Nanobody variants against endodeoxyribonuclease RusA

The target was endodeoxyribonuclease RusA from Alphaproteobacteria.

Target sequence: MAASLFPFEFIVRETPRSVQASSKSLQRWKERLREAAKRRVEELVEQSWLDQRPLALTIYYFPSAPMDGDVDNIIKPILDALVAVVYPDDRLIERVVAQKFEPALEWSFSQPSEMLEAALMTTDDVVYVRVDDDLAWRRI

Starting nanobody, numbered sequentially along the chain like the target: QLQLVESGGGLVQAGGSMRLSCAASGSIIGYSMGWHRQAPGKQRELVAAILGGSTNYDDSVKGRFTISRDNTKNTVYLQMNSLKVEDTAVYYCARTKPRKGLPDYWGQGTQVTVSS

The predicted pose of the binder on its target:
Amino acid sequence: MAASLFPFEFIVRETPRSVQASSKSLQRWKERLREAAKRRVEELVEQSWLDQRPLALTIYYFPSAPMDGDVDNIIKPILDALVAVVYPDDRLIERVVAQKFEPALEWSFSQPSEMLEAALMTTDDVVYVRVDDDLAWRRI
Amino acid sequence: QLQLVESGGGLVQAGGSMRLSCAASGSIIGYSMGWHRQAPGKQRELVAAILGGSTNYDDSVKGRFTISRDNTKNTVYLQMNSLKVEDTAVYYCARTKPRKGLPDYWGQGTQVTVSS
């Protein structure tokens, strides 16, 4: 069977930038996202095609200290950075989940994926990104 | 109160192998489980850790030690191969919450002695 791109997961060990960040800072952050995503695509498939399938985006941010800024402000830079890497158009994203997990709070994951486990094993700032195509988010 | 109980230590000749076990009195799912060791006069140091299927090792034991877990038995293992005299220490099992730096529970330890 051909390898599937989805569920698509990657991490970036860096503090995410807000839509309100300077233009230079935001572009550098988007390039870091694109680099990580492209590297992950190359690890998963020999060839990839971008089609018009519906998708859902999940963003988990694990800050090393209480987050500076609002969690919703990190969504758009990440969503934009993945255009032409994971999907042809961000209009295909039907659902976005963004959640922060600050170190002083109690939280847990019952069945983390291998990629999420990598984020959980460090104490650095880390952003976990997942893209799903299984339509599970349409059952509410 | 979670309890962690180590077993499997003892005396072994250099180049030999030994397997340590750590039985937990409750679920270890969702936690980082680790083996630490403390040689006489030295500080306790992390040797290996496991969270889910992901593992991490101190450079001094890479390729010689393997950490694993059995979630149905709430047990963590440390397979130690190619043992060296400098591996002599008390080995402690520990549990750490994900992304925390320090364990919240420790076992009592099991002695491993490697003779030349």

All structures and binding outcomes here were predicted, and none was checked by experiment.

The first variant, G53->R/R99->D, was compared with the starting design, the initial reference. In the binder's CDR2, the G53 backbone had hydrogen-bonded to target E117. In CDR3, R99 had hydrogen-bonded to the target backbone at F62, A119, L120, T122 and D124, and packed against F62, W107, L120, T122 and T123. Binding was predicted to be looser than the reference's. The variant could not be placed reliably, but aspartate probably lacked the reach and hydrogen-bond donors to replace arginine.

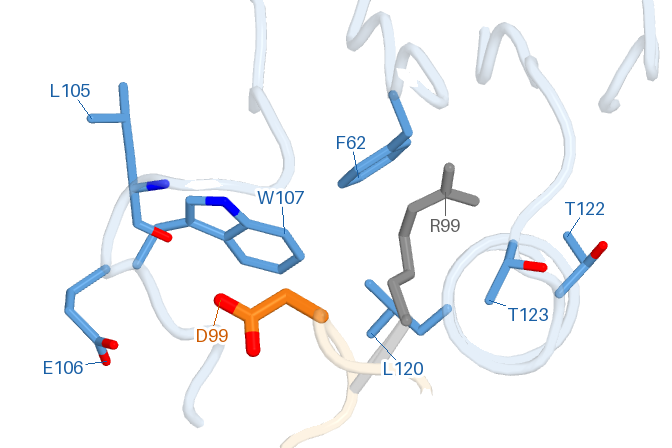
R99->D is overlaid on the earlier pose, with the old side chain gray, the new one orange and target residues including F62, W107 and L120 blue. Throughout, dashed lines are the polar contacts of just the one model drawn; the text follows the consensus of the predictions, so the two can differ.

I29->T/R99->M changed the same arginine along with CDR1's I29, which had no steady target contact. In a word, the prediction was worse. No dependable binding geometry emerged. Methionine could imitate arginine's hydrocarbon stem, but the loss of side-chain hydrogen bonds was a plausible cost.

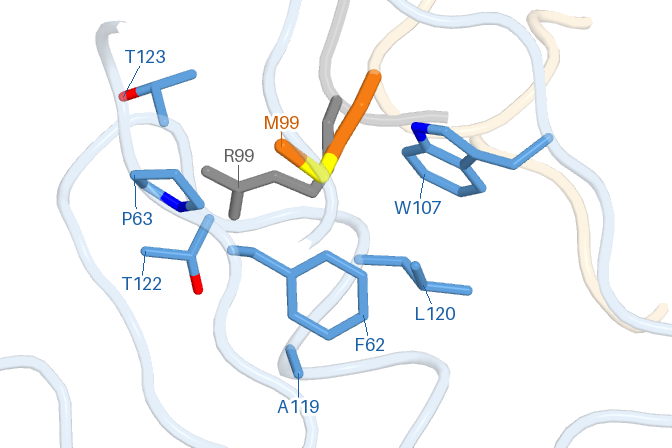
R99->M is shown near target F62, W107, A119 and L120.

T96->R/K100->G altered CDR3, where T96 had no regular partner and K100 had hydrogen-bonded to the backbone of target P103. Affinity was estimated to be lower than the reference's. The new contacts were uncertain, though glycine could not supply lysine's amino group and may have made the loop too flexible.

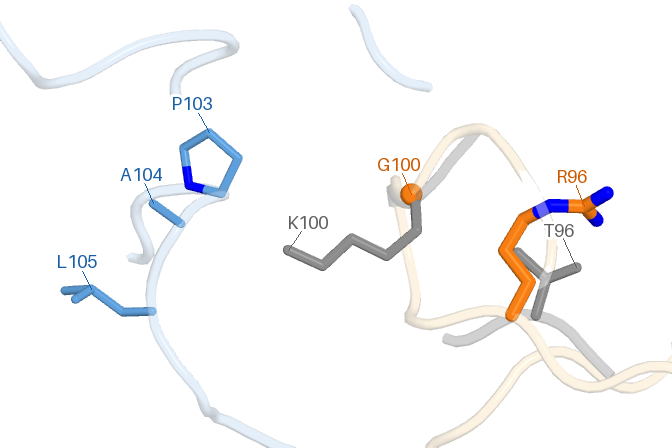
K100->G and T96->R are shown with target P103, A104 and L105.

P98->V/K100->V replaced that lysine and the binder's P98, which had rested against target L120. The modelled binder was likely looser than the reference, and its position was unresolved. Losing either proline's backbone restraint or lysine's hydrogen bond could have contributed.

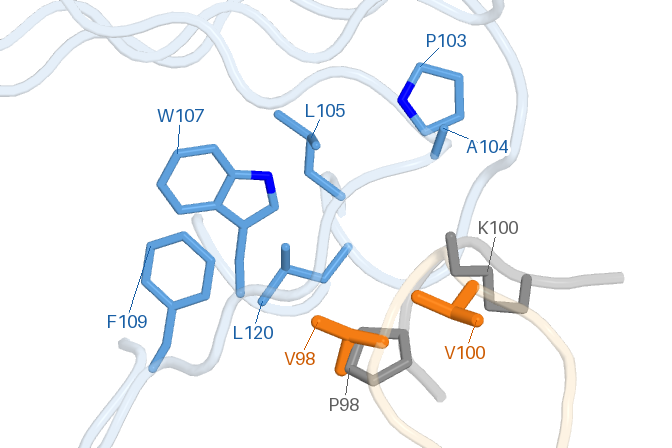
P98->V and K100->V appear with target P103, W107, F109 and L120.

G101->P changed a CDR3 glycine that had no lasting contact with the target. The computed verdict was better, and this variant became the reference. Proline made no lasting contact either, so direct packing did not explain the gain. Its ring may have steadied the loop that presented R99.

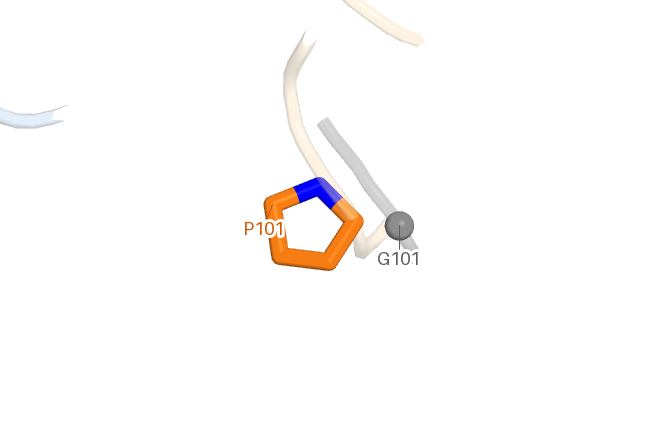
G101->P is shown with no target residue close enough to draw.

L51->G/K97->F replaced a CDR2 leucine that had packed against target E117, L120 and M121, and a CDR3 lysine that had formed a salt bridge with target E106. Estimated affinity fell below the reference's. Without a trustworthy complex, lost packing and lost charge pairing both remained possible causes.

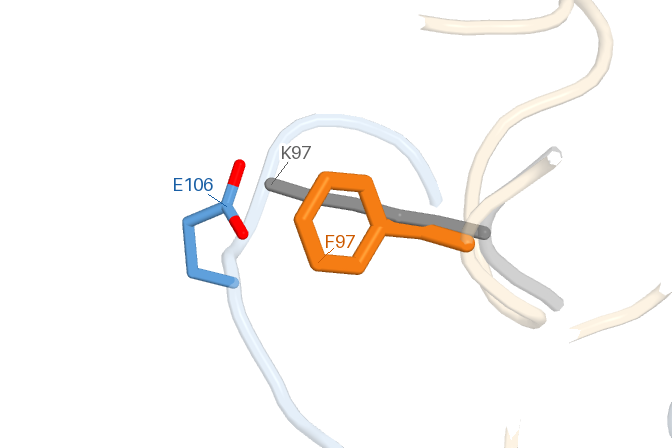
K97->F is overlaid on the earlier pose beside target E106.

S32->D/G52->R introduced charges at CDR1's S32, which had no steady partner, and CDR2's G52, which had grazed target E117. Binding was predicted to be far looser than the reference's. No reliable placement was found. Arginine may have been too bulky for the glycine site, and aspartate may have been poorly suited to the vicinity of the target's nonpolar M121.

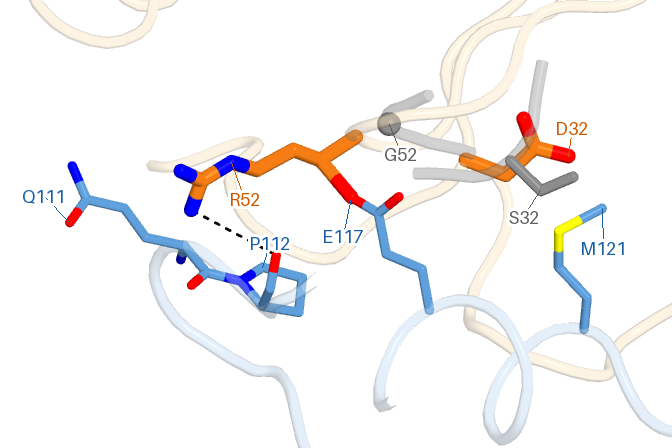
G52->R and S32->D appear with target Q111, P112, E117 and M121.

I50->L/R99->K paired two conservative swaps. The binder's I50, in CDR2, had lightly touched target M121, while R99's hydrogen bonds in this reference also reached the backbone of target P63. In short, the prediction was much worse. The contacts could not be established, but lysine's single amino group probably could not reproduce the hydrogen bonding of arginine's broad, flat guanidinium group.

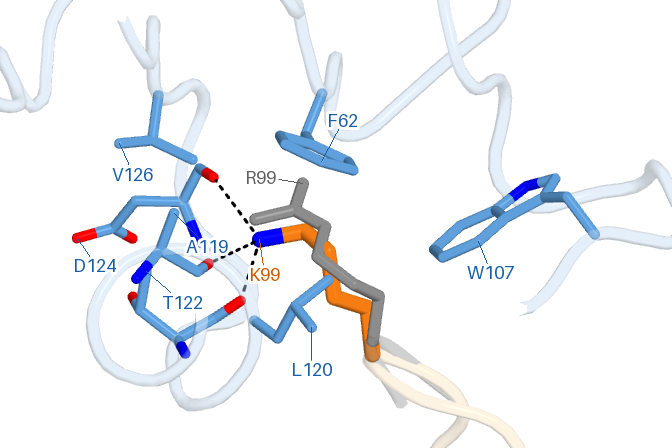
R99->K is shown among target F62, W107, L120, T122 and D124.

G52->M/N56->Y enlarged two CDR2 residues that had only brushed target E117 and M121, respectively. Affinity was estimated to be lower than the reference's, with the bound arrangement left in doubt. As with the earlier arginine, position 52 may have lacked room, although neither swap there was tested alone.

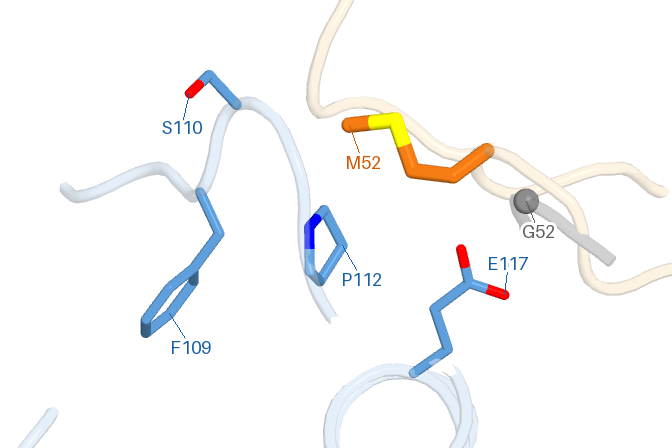
G52->M appears with target F109, S110, P112 and E117.

S54->G/R99->K combined lysine at binder position 99 with removal of a CDR2 serine that had hydrogen-bonded to and packed against target E117. The modelled binder was likely much looser than the reference and had no convincing placement. The loss of serine may have mattered, but a second large drop with lysine suggested that positive charge alone was insufficient at 99.

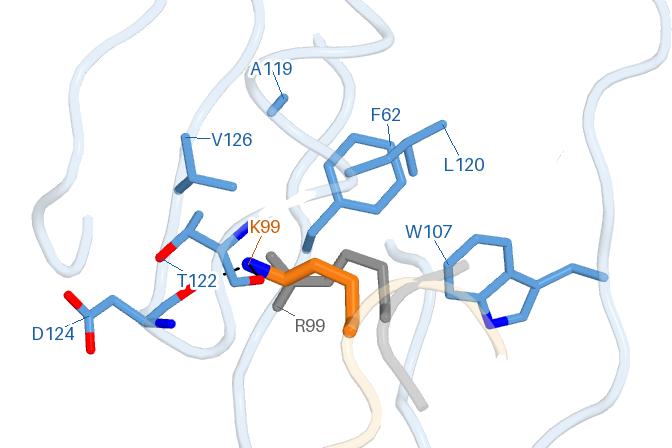
R99->K is drawn with target F62, W107, A119, T122 and D124.

S54->T/P98->R changed the same serine and the CDR3 proline, which in this reference lay against target W107 and L120. The computed verdict was far worse. The resulting interface was unclear. A long, charged arginine may have fitted badly where compact proline had met a hydrophobic surface.

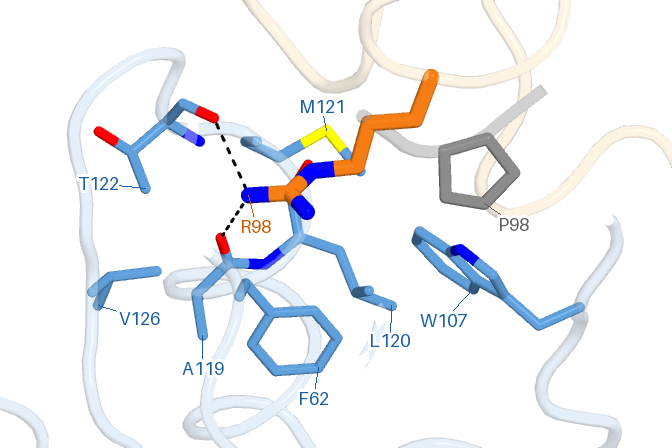
P98->R is shown near target F62, W107, L120 and M121.

G30->T/R99->E replaced a CDR1 glycine that had skimmed target F109, and the arginine that had bonded to the target backbone. Estimated affinity was far below the reference's. No firm pose resulted, but glutamate could not donate hydrogen bonds to backbone carbonyls and was probably unwelcome near the target's acidic E106 and D124.

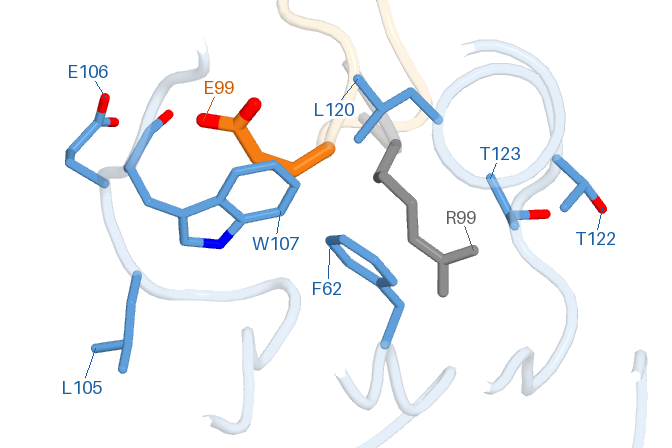
R99->E is overlaid on the earlier pose near target F62, E106, W107 and L120.

G30->E/S32->I changed two CDR1 residues, the glycine beside target F109 and the serine with no regular partner. Binding was predicted to be far tighter, and this variant became the reference. The binder's E30 only grazed target S108 and F109, whereas I32 packed against target M121. R99 lost its bond to target P63. The new hydrophobic contact seemed the likelier source of the gain, though the swaps were not separated.

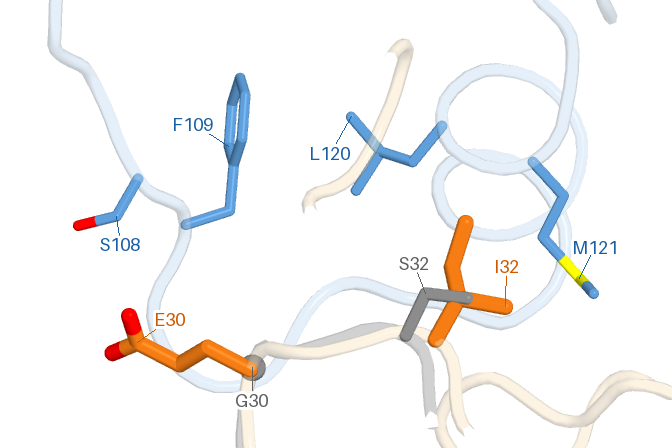
S32->I and G30->E appear with target S108, F109, L120 and M121.

I32->T/S54->T replaced the binder's isoleucine on target M121 and its serine on target E117. Put simply, the prediction was worse. T54 kept the hydrogen bonds and packing with target E117 and added packing against M121, but T32 scarcely reached that methionine. The smaller, more polar side chain at 32 probably cost more than any benefit at 54.

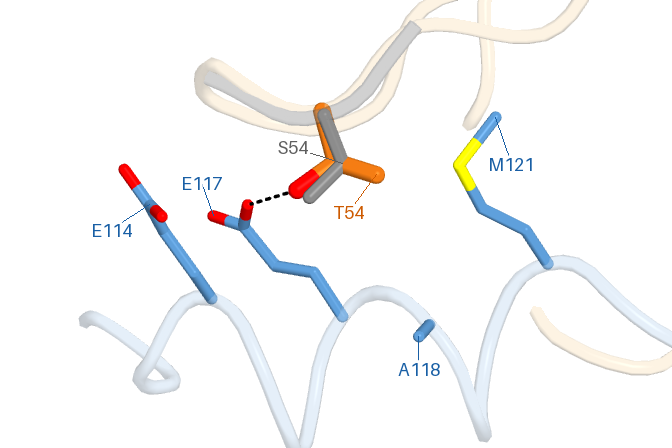
S54->T is shown beside target E114, E117, A118 and M121.

P98->R/R99->W replaced the CDR3 proline on target L120 and the neighboring arginine with its network of bonds to the target backbone. Affinity was estimated to be far lower than the reference's. The complex could not be modelled with confidence, and an arginine one position earlier apparently did not stand in for the original.

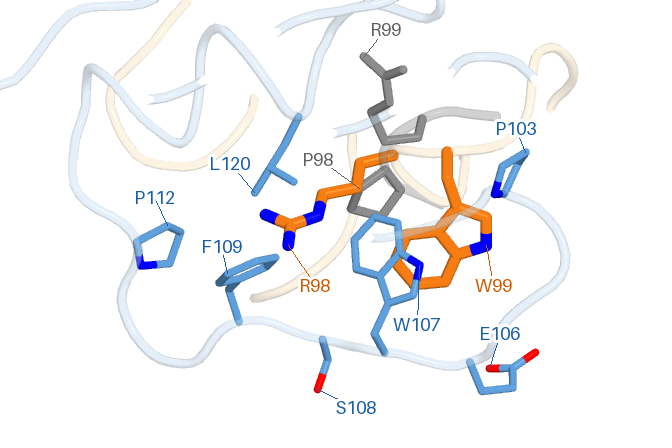
R99->W and P98->R are overlaid on the earlier pose near target E106, W107, F109 and L120.

R99->W changed only the binder's arginine, which had lain against target F62, W107 and L120. The modelled binder was likely far looser than the reference. Although its placement was uncertain, this swap alone was enough for a large predicted loss. Tryptophan offered packing surface, but its rigid ring presumably could not reach the same backbone carbonyls.

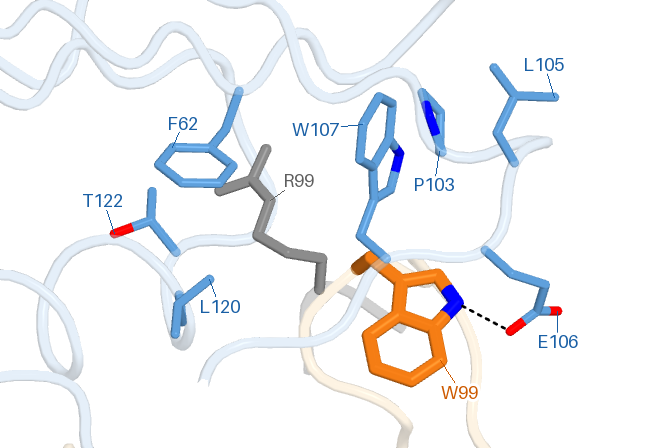
R99->W is drawn with target F62, W107, L120 and T122.

E30->G/S54->Y restored the binder's glycine where glutamate had brushed target S108 and F109, and replaced the serine bonded to target E117. In a word, the prediction was better, and both swaps were kept. G30 had no steady contact. Y54 retained the backbone hydrogen bond to target E117, lacked serine's side-chain bond, and packed against target E117, A118 and M121. The binder's A49 gained packing on that methionine while L51 lost it. Broader coverage of the target helix by the aromatic ring was a plausible reason, though the reversion may also have helped.

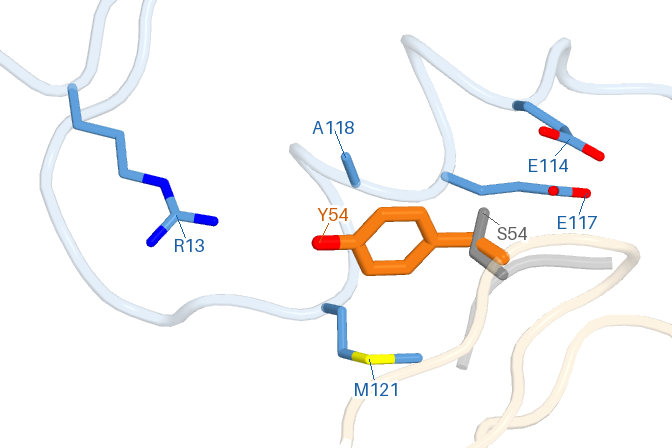
S54->Y appears with target R13, E114, E117, A118 and M121.

That variant was the best overall. It differed from the start by S32->I/S54->Y/G101->P, had a confidently modelled interface and was predicted to bind far better.

Final sequence: QLQLVESGGGLVQAGGSMRLSCAASGSIIGYIMGWHRQAPGKQRELVAAILGGYTNYDDSVKGRFTISRDNTKNTVYLQMNSLKVEDTAVYYCARTKPRKPLPDYWGQGTQVTVSS

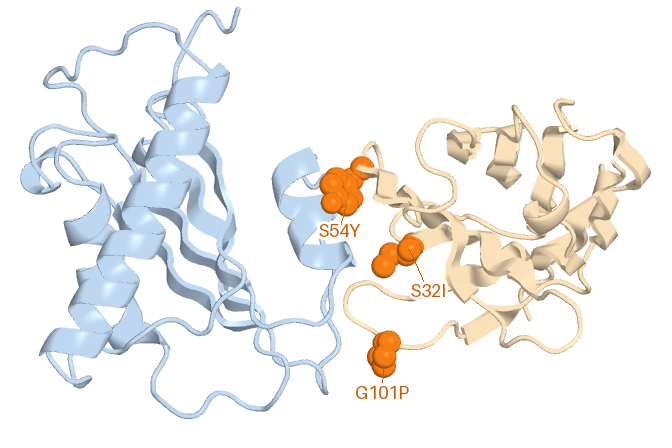
The final complex is shown with the target pale blue, the binder pale orange and the side chains that differ from the start as orange spheres.

The predictions favored a binder anchored by arginine at 99, hydrogen-bonding to the target backbone at F62, A119, T122 and D124 while packing against F62, W107 and L120. Every variant that replaced it ranked lower, including those with lysine, although only tryptophan was tested alone. Around it, the preferred CDR3 had compact P98 on target L120, K100 donating a hydrogen bond to the backbone of target P103, and proline at 101, probably as a brace.

The predictions also favored covering the target helix from E117 to M121. Hydrophobic I32 and small A49 met target M121, L51 met target E117 and L120, and aromatic Y54 lay along the helix, with backbone hydrogen bonds from G53 and Y54 to target E117. Binder position 30 needed no side chain, and K97's early salt bridge was not among the final contacts. On the weaker evidence of paired swaps, the changes to avoid in the binder were bulk at 52, a polar or acidic residue at 32, and removal of L51, P98 or K100.